The starting design is a helical minibinder of 73 residues, set against a methyltransferase from Eubacteriales, or possibly one domain of it.

Target sequence: MDKVLVEIQVPAINEVYDAFIPVDVQLGQVTELVGRLVEKLSDGNFRFSNTTVLCNAETGNIYDINIVVEELKIKNGSRFILI

Starting binder: MTVQEALKKLADSFDEEEKEYKKKLEEFIKETENMSLDEIFDLALEKAKKSKRFQGLFTMIMMIVEKAKEEEQ

A model of the two together, with the target as the first chain:
């Protein structure tokens, strides 16, 4: 229910997606959720795998999968990169 | 909780600033009231490919449908 709208940039396929992300889950769960979402939306052109990572789009830093989304102090429109 | 109940709860979680997402989701709820879980997922995917606003909702719908499938199994 508590959620934040984010932008998911996917450079490998030159696409950008919008997604609501629940705030009460860990970033590992978000990475899987977003990875599967992008795989479906791209008709398999992007493939989710155990090497898929979520990065901060402004700094390039890879997020620790154990962080809970709410701890990131992110707001609607925050940008992420999915690799 | 049923998928229809979960979708309604999600729709109720949007505030005034997000009313267009609420509207889109309420239309989806009505459209899908007699559909199977697989049909709901497929329609949501189709809409997410055609509408950027609906695309934002697809993550939450996907979670709801998948949780409902697990509870049926």
């Amino acid at each position: 229910m508590d959620k934040v709208l984010v932008e998911i940039q996917v450079p490998a396929i030159n696409e950008v997606y919008d997604a609501f992300i629940p705030v009460d889950v860990q970033l590992g769960q978000v990475t899987e959720l977003v990875g599967r979402l992008v795989e479906k939306l791209s008709d398999g052109n992007f493939r989710f795998s155990n090497t898929t990572v979520l990065c901060n789009a402004e700094t390039g830093n890879i997020y620790d999968i154990n962080i809970v989304v709410e701890e990131l102090k992110i707001k609607n429109g925050s940008r992420f990169i999915l690799i | 909780m049923t998928v229809q109940e979960a979708l309604k709860k999600l729709a109720d979680s949007f505030d005034e600033e997000e009313k267009e997402y609420k509207k889109k989701l309420e239309e989806f709820i009505k459209e899908t009231e007699n559909m199977s879980l697989d049909e709901i997922f497929d329609l949501a995917l189709e809409k997410a490919k055609k509408s950027k606003r609906f695309q934002g909702l697809f993550t939450m719908i996907m979670m709801i449908v998948e949780k409902a499938k697990e509870e049926e199994q």

All structures and binding outcomes here come from calculation, not experiment.

The binder's helix 4 lies across two features of the target: a strand running from V16 to P22, and a helix carrying L33, R36, L37, K40 and L41. Binder Q55 and G56 hydrogen-bond to the strand's backbone, while binder helix 3 meets the end of the target helix. Binder L10, S13 and F14 gather around target K3.

## T32→V and M62→L

Binder T32, in helix 2, has no lasting target contact, while M62, in helix 4, rests against target L33 and L37. With both replaced, predicted binding is stronger, and this variant becomes the best design so far.

V32 stays out of the interface and L62 touches only L37. Elsewhere, binder K52 gains a salt bridge to target D18, and binder S13 and T59 gain hydrogen bonds to the backbones of target M1 and D18, although some packing is lost. The binder may settle more favorably, but neither replacement can be credited alone.

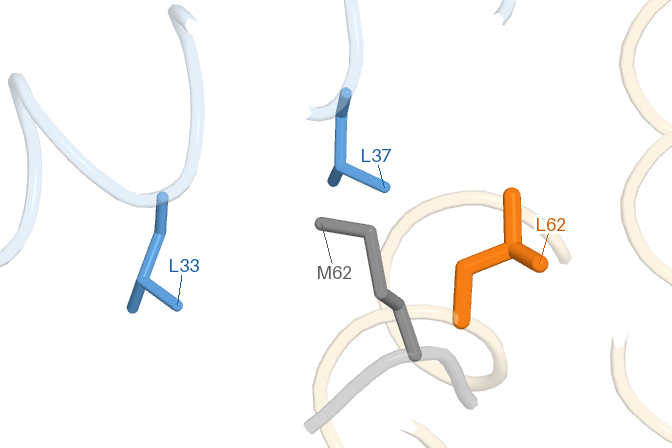
M62→L, with the old side chain gray, the new one orange, and target L33 and L37 blue. The close-ups each come from a single predicted structure, whose polar contacts are dashed; only those that persist from model to model count as bonds in the text.

## F14→D

From a binder loop, F14 leans on target K3 and F20. Aspartate here is predicted to be very damaging. It finds no stable partner, and neighboring S13 loses its contacts with target M1 and its backbone hydrogen bond to K3. The patch probably needs nonpolar cover more than a charge opposite the lysine.

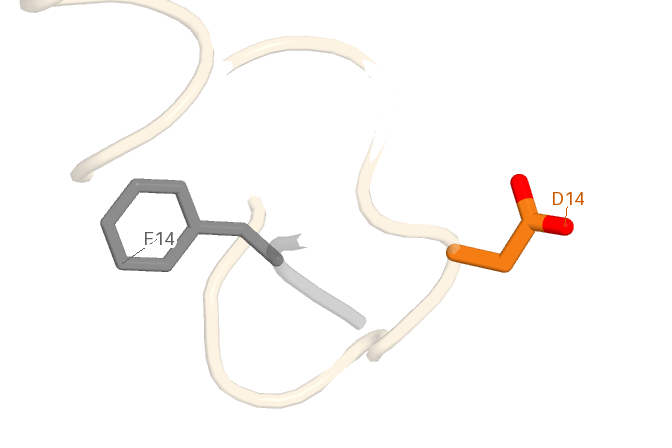
F14→D, with the old binder overlaid on the new pose and no target residue near enough to show.

## Y21→R and K52→L

Binder Y21, in helix 2, touches target F20; loop residue K52 bonds to the target's V16 backbone and pairs with D18. The calculation strongly disfavors this variant. R21 still reaches F20, but L52 only grazes D18, and binder E18 loses its salt bridge to target K3. Leucine cannot make either of lysine's polar interactions, a plausible cost, though arginine may contribute too.

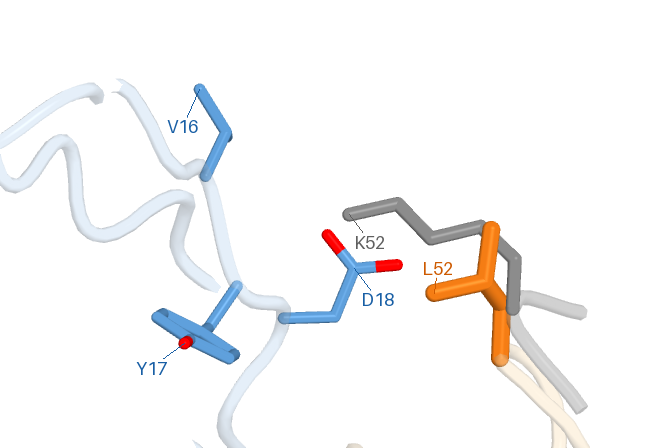
K52→L beside target V16, Y17 and D18.

## K49→R and L62→F

In binder helix 3, K49 lies along target L41 and forms a salt bridge with D43, while binder L62 meets target L37. Predicted binding is much weaker after these replacements. R49 trades both contacts for a hydrogen bond to the target's K40 backbone, and F62 stays on L37. The lost ion pair, the bulkier ring or both could be responsible.

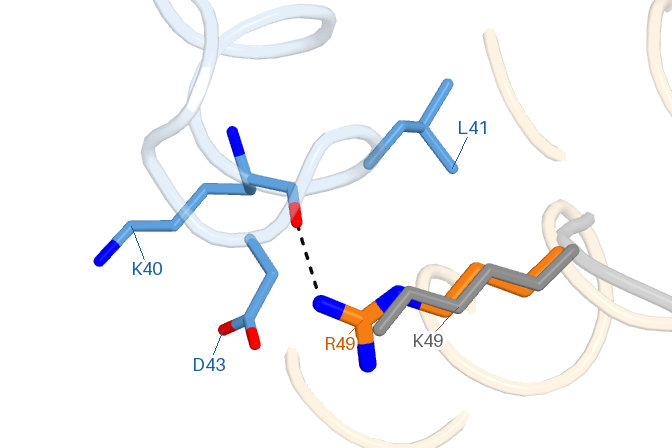
K49→R with target K40, L41 and D43.

## L45→A

L45, in binder helix 3, covers target K40 and L41. Trimming it to alanine is predicted to weaken binding. A45 reaches only K40, and although binder A48 now touches L41, a methyl group seems a poor substitute for leucine's nonpolar surface.

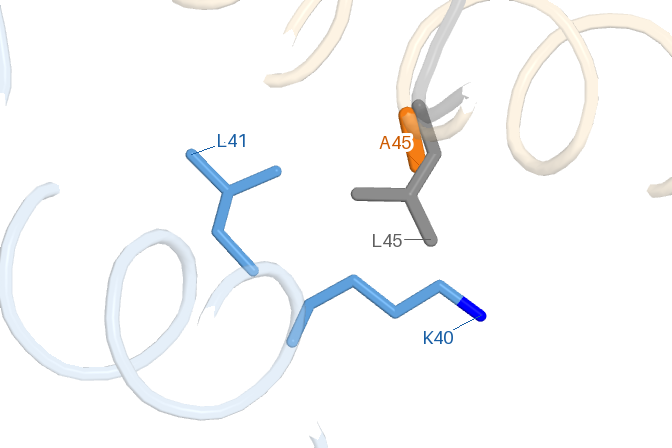
L45→A facing target K40 and L41.

## L57→G

Binder L57, in helix 4, only brushes target F20. Glycine here is heavily disfavored by the calculation. The glancing contact persists, and binder S13 loses its hydrogen bond to target M1, which hardly explains so large an effect. Glycine may destabilize the helix or the binder's core.

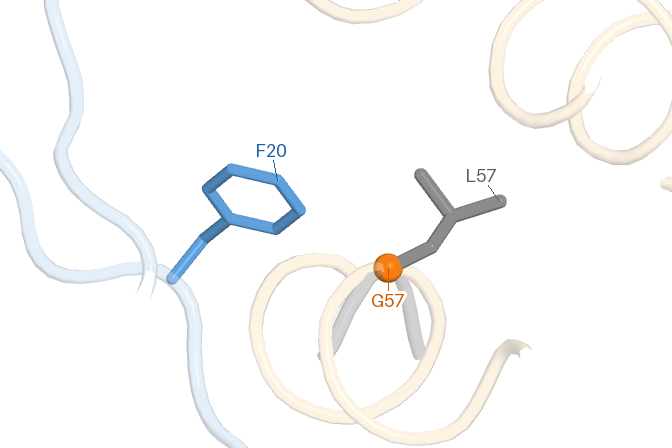
L57→G near target F20.

## F41→Y and G56→A

Binder F41, in helix 3, lies against target K40, and G56 shares a backbone-to-backbone hydrogen bond with target F20. Together, the replacements are predicted to be damaging. Y41 scarcely reaches K40, while A56 touches target D18, A19 and F20 but lacks the hydrogen bond. Its methyl group may hold the backbones apart, though the tyrosine's effect cannot be separated out.

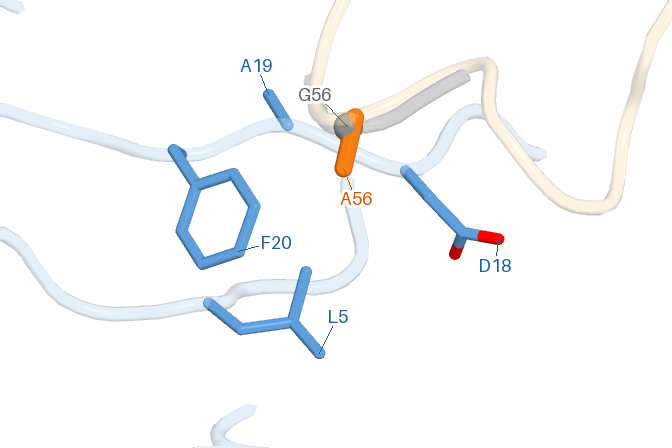
G56→A among target L5, D18, A19 and F20.

## K52→R

Binder K52 engages both the target's V16 backbone and the D18 carboxylate. With arginine, predicted binding is weaker. R52 keeps the salt bridge and touches V16, but no longer hydrogen-bonds to it. Positive charge alone is apparently insufficient; lysine's compact tip may fit the two partners better.

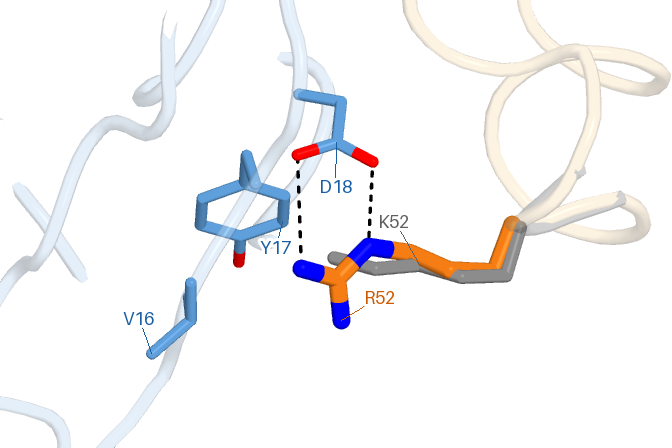
K52→R alongside target V16, Y17 and D18.

## L45→F and Q55→I

Binder L45 contacts target K40 and L41, while Q55 lies against target Y17 and bonds to the D18 backbone. This pair is predicted to weaken binding greatly. Both new residues keep their packing partners, but isoleucine's side chain cannot hydrogen-bond. Binder K52 and T59 also lose their polar links to the strand, although G56 gains a backbone bond to target D18. Disruption of that network is a likely cause, with neither replacement isolated.

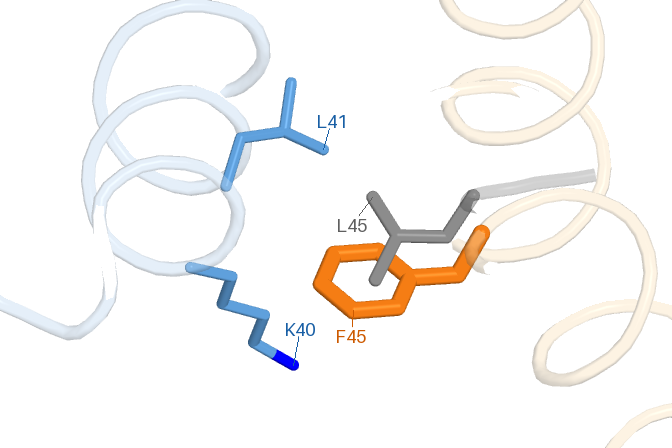
L45→F against target K40 and L41.

## K52→H

Histidine replaces the binder lysine that links target V16 and D18. The calculation disfavors it. H52 hydrogen-bonds to D18, but the salt bridge and the V16 bond are gone, probably because histidine is shorter and mostly uncharged.

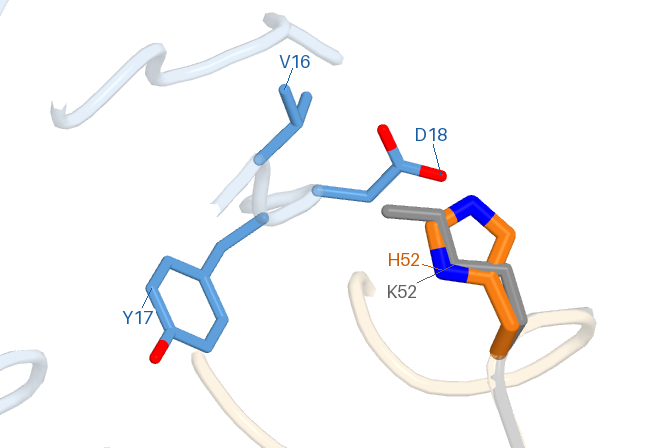
K52→H next to target V16, Y17 and D18.

## Q55→N

This replacement shortens binder Q55, which touches target Y17 and bonds to the D18 backbone, by one methylene. Predicted binding becomes far weaker. N55 merely rests against D18, and binder K52 loses both its strand interactions. Glutamine's reach seems to place its amide and help position the nearby loop.

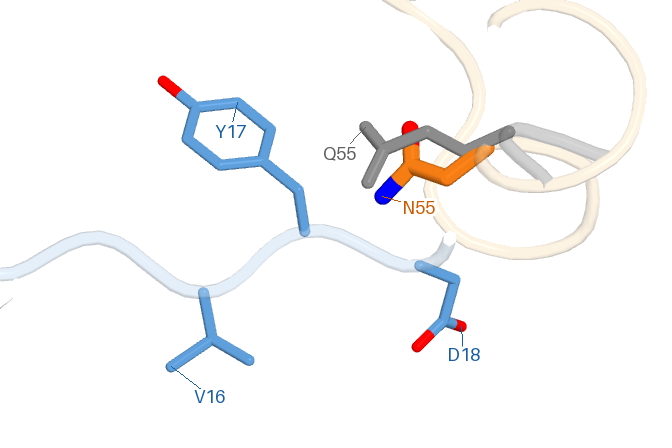
Q55→N with target V16, Y17 and D18.

## T59→A and M60→Q

In binder helix 4, T59 bonds to the target's D18 backbone and touches A19 and L37; M60 spans target M1, K3, F20 and P22. The variant is disfavored by the calculation. A59 keeps the packing without the hydrogen bond, Q60 retains only K3 and F20, and binder S13 lets go of M1. Reduced nonpolar cover may be the cost, but each replacement's share is unknown.

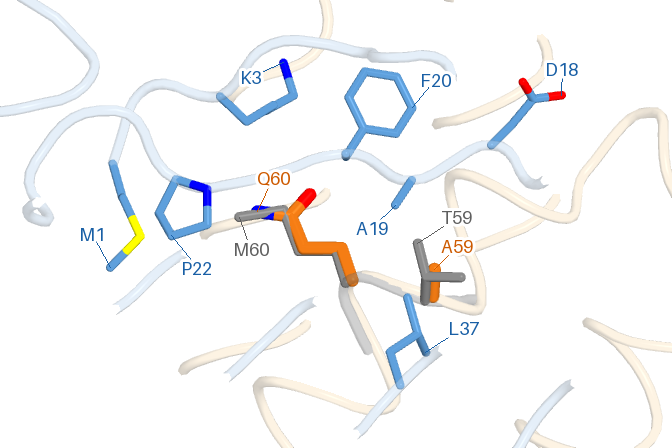
T59→A and M60→Q amid target M1, K3, D18, A19, F20, P22 and L37.

## Y21→R and F41→Y

Binder Y21 and F41 meet target F20 and K40, respectively. Replacing both is predicted to weaken binding. R21 stays on F20, Y41 makes only faint contact with K40, and the salt bridge from binder E18 to target K3 disappears. That bridge is lost in both variants containing R21, so the arginine may disturb it, though it is never tested alone.

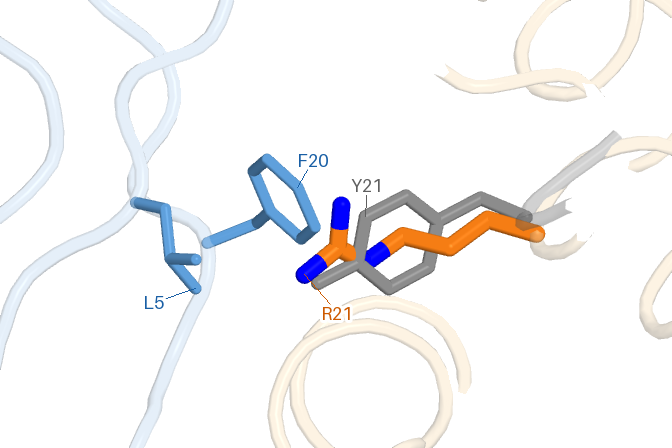
Y21→R near target L5 and F20.

## T59→V

Binder T59 sits between target A19 and L37 and hydrogen-bonds to the D18 backbone. Valine, similar in shape, is predicted to be advantageous, and is carried forward in the best design so far. V59 keeps only the A19 contact, while binder F41 now reaches L37. In these largely nonpolar surroundings, burying a hydroxyl may cost more than its hydrogen bond repays. Unlike alanine, valine removes that group while preserving the bulk.

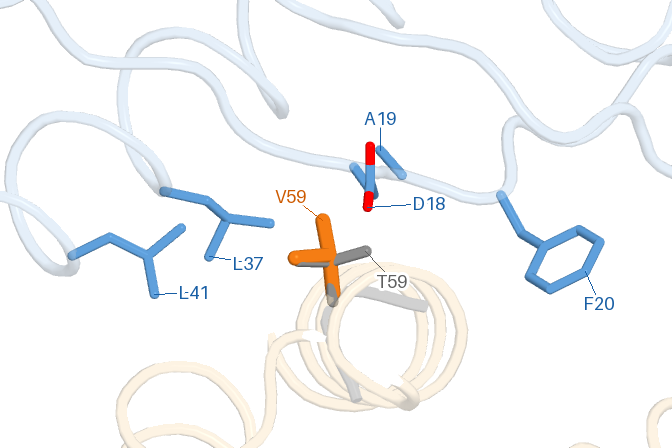
T59→V surrounded by target D18, A19, F20, L37 and L41.

## M60→K and M63→I

On binder helix 4, M60 covers target K3, F20 and P22, and M63 meets target L33 and L37. Predicted binding is weaker for this variant. I63 keeps both partners, whereas K60 keeps only F20. A positive charge near target K3 may be unwelcome, though branched isoleucine could also suit the helix less well.

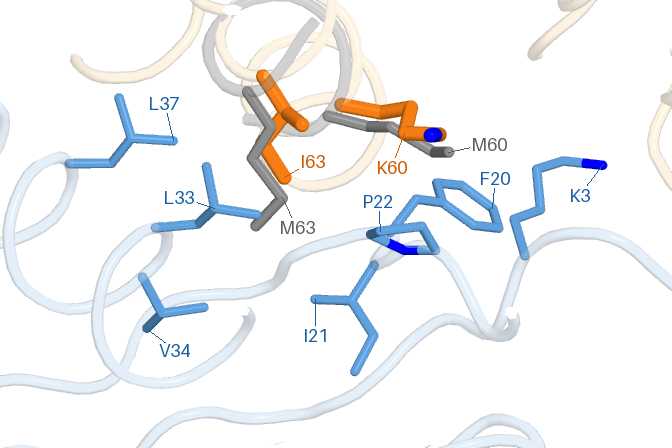
M60→K and M63→I with target residues including K3, F20, P22, L33 and L37.

## D15→N and E18→V

Both positions lie in a binder loop, where D15 has no persistent target partner and E18 pairs with target K3. Removing the two charges is predicted to be highly damaging. Neither new residue holds a target contact. The lost salt bridge probably matters, and either replacement might also alter the loop carrying F14.

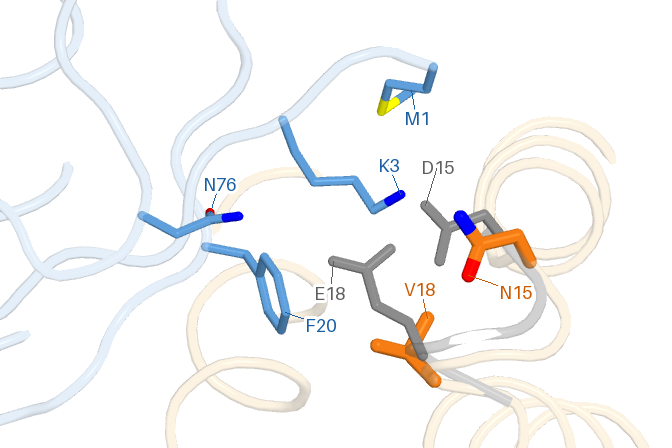
D15→N and E18→V with target M1, K3, F20 and N76.

## K23→E

K23, in binder helix 2, makes no sustained contact with the target. Reversing its charge is predicted to be tolerated, with essentially no change, and the replacement is not kept. E23 also stays clear of the target, which likely explains the indifference.

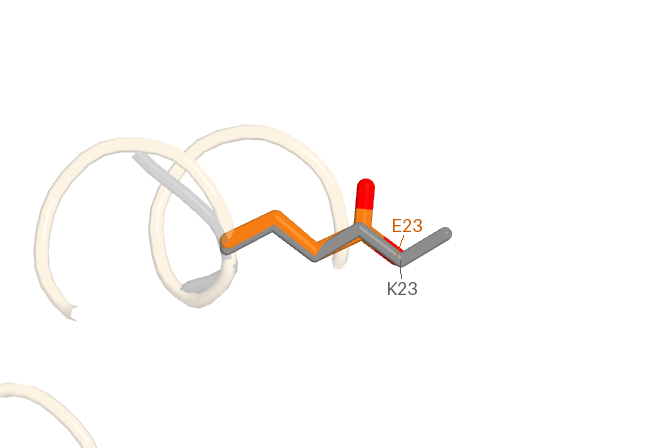
K23→E, with no target residue close enough to show.

## What the target wants

The overall best design carries T32→V, T59→V and M62→L. Its predicted binding is much stronger than the starting design's, and its interface is modelled with confidence.

Final binder: MTVQEALKKLADSFDEEEKEYKKKLEEFIKEVENMSLDEIFDLALEKAKKSKRFQGLFVMILMIVEKAKEEEQ

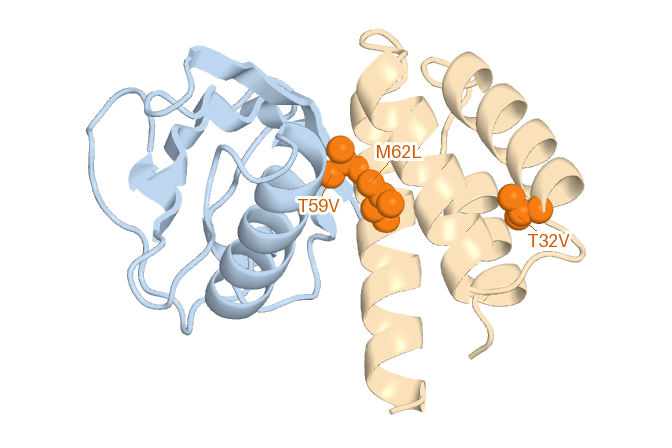
The final complex, with the target pale blue, the binder pale orange and side chains changed from the start as orange spheres.

Along the target strand, the predictions favor precise polar geometry: binder K52 linking target V16 and D18, binder Q55 reaching the D18 backbone, and probably glycine at 56 for a close approach to target F20. Even conservative replacements at 52 and 55 are disfavored, while position 59 does better with valine than threonine.

Around target K3 and F20, they favor the binder's aromatic F14 and, on evidence from paired replacements, Y21, nonpolar M60 and acidic E18. Against the target helix, the favored design presents hydrophobic F41, L45, L62 and M63. Salt bridges flank these, from binder K49 to target D43 and from binder E66 and E70, both untested, to target R36.

The calculations argue against putting aspartate at binder position 14, shrinking L45 to alanine, introducing glycine at 57, or giving up the polar links of K52 and Q55.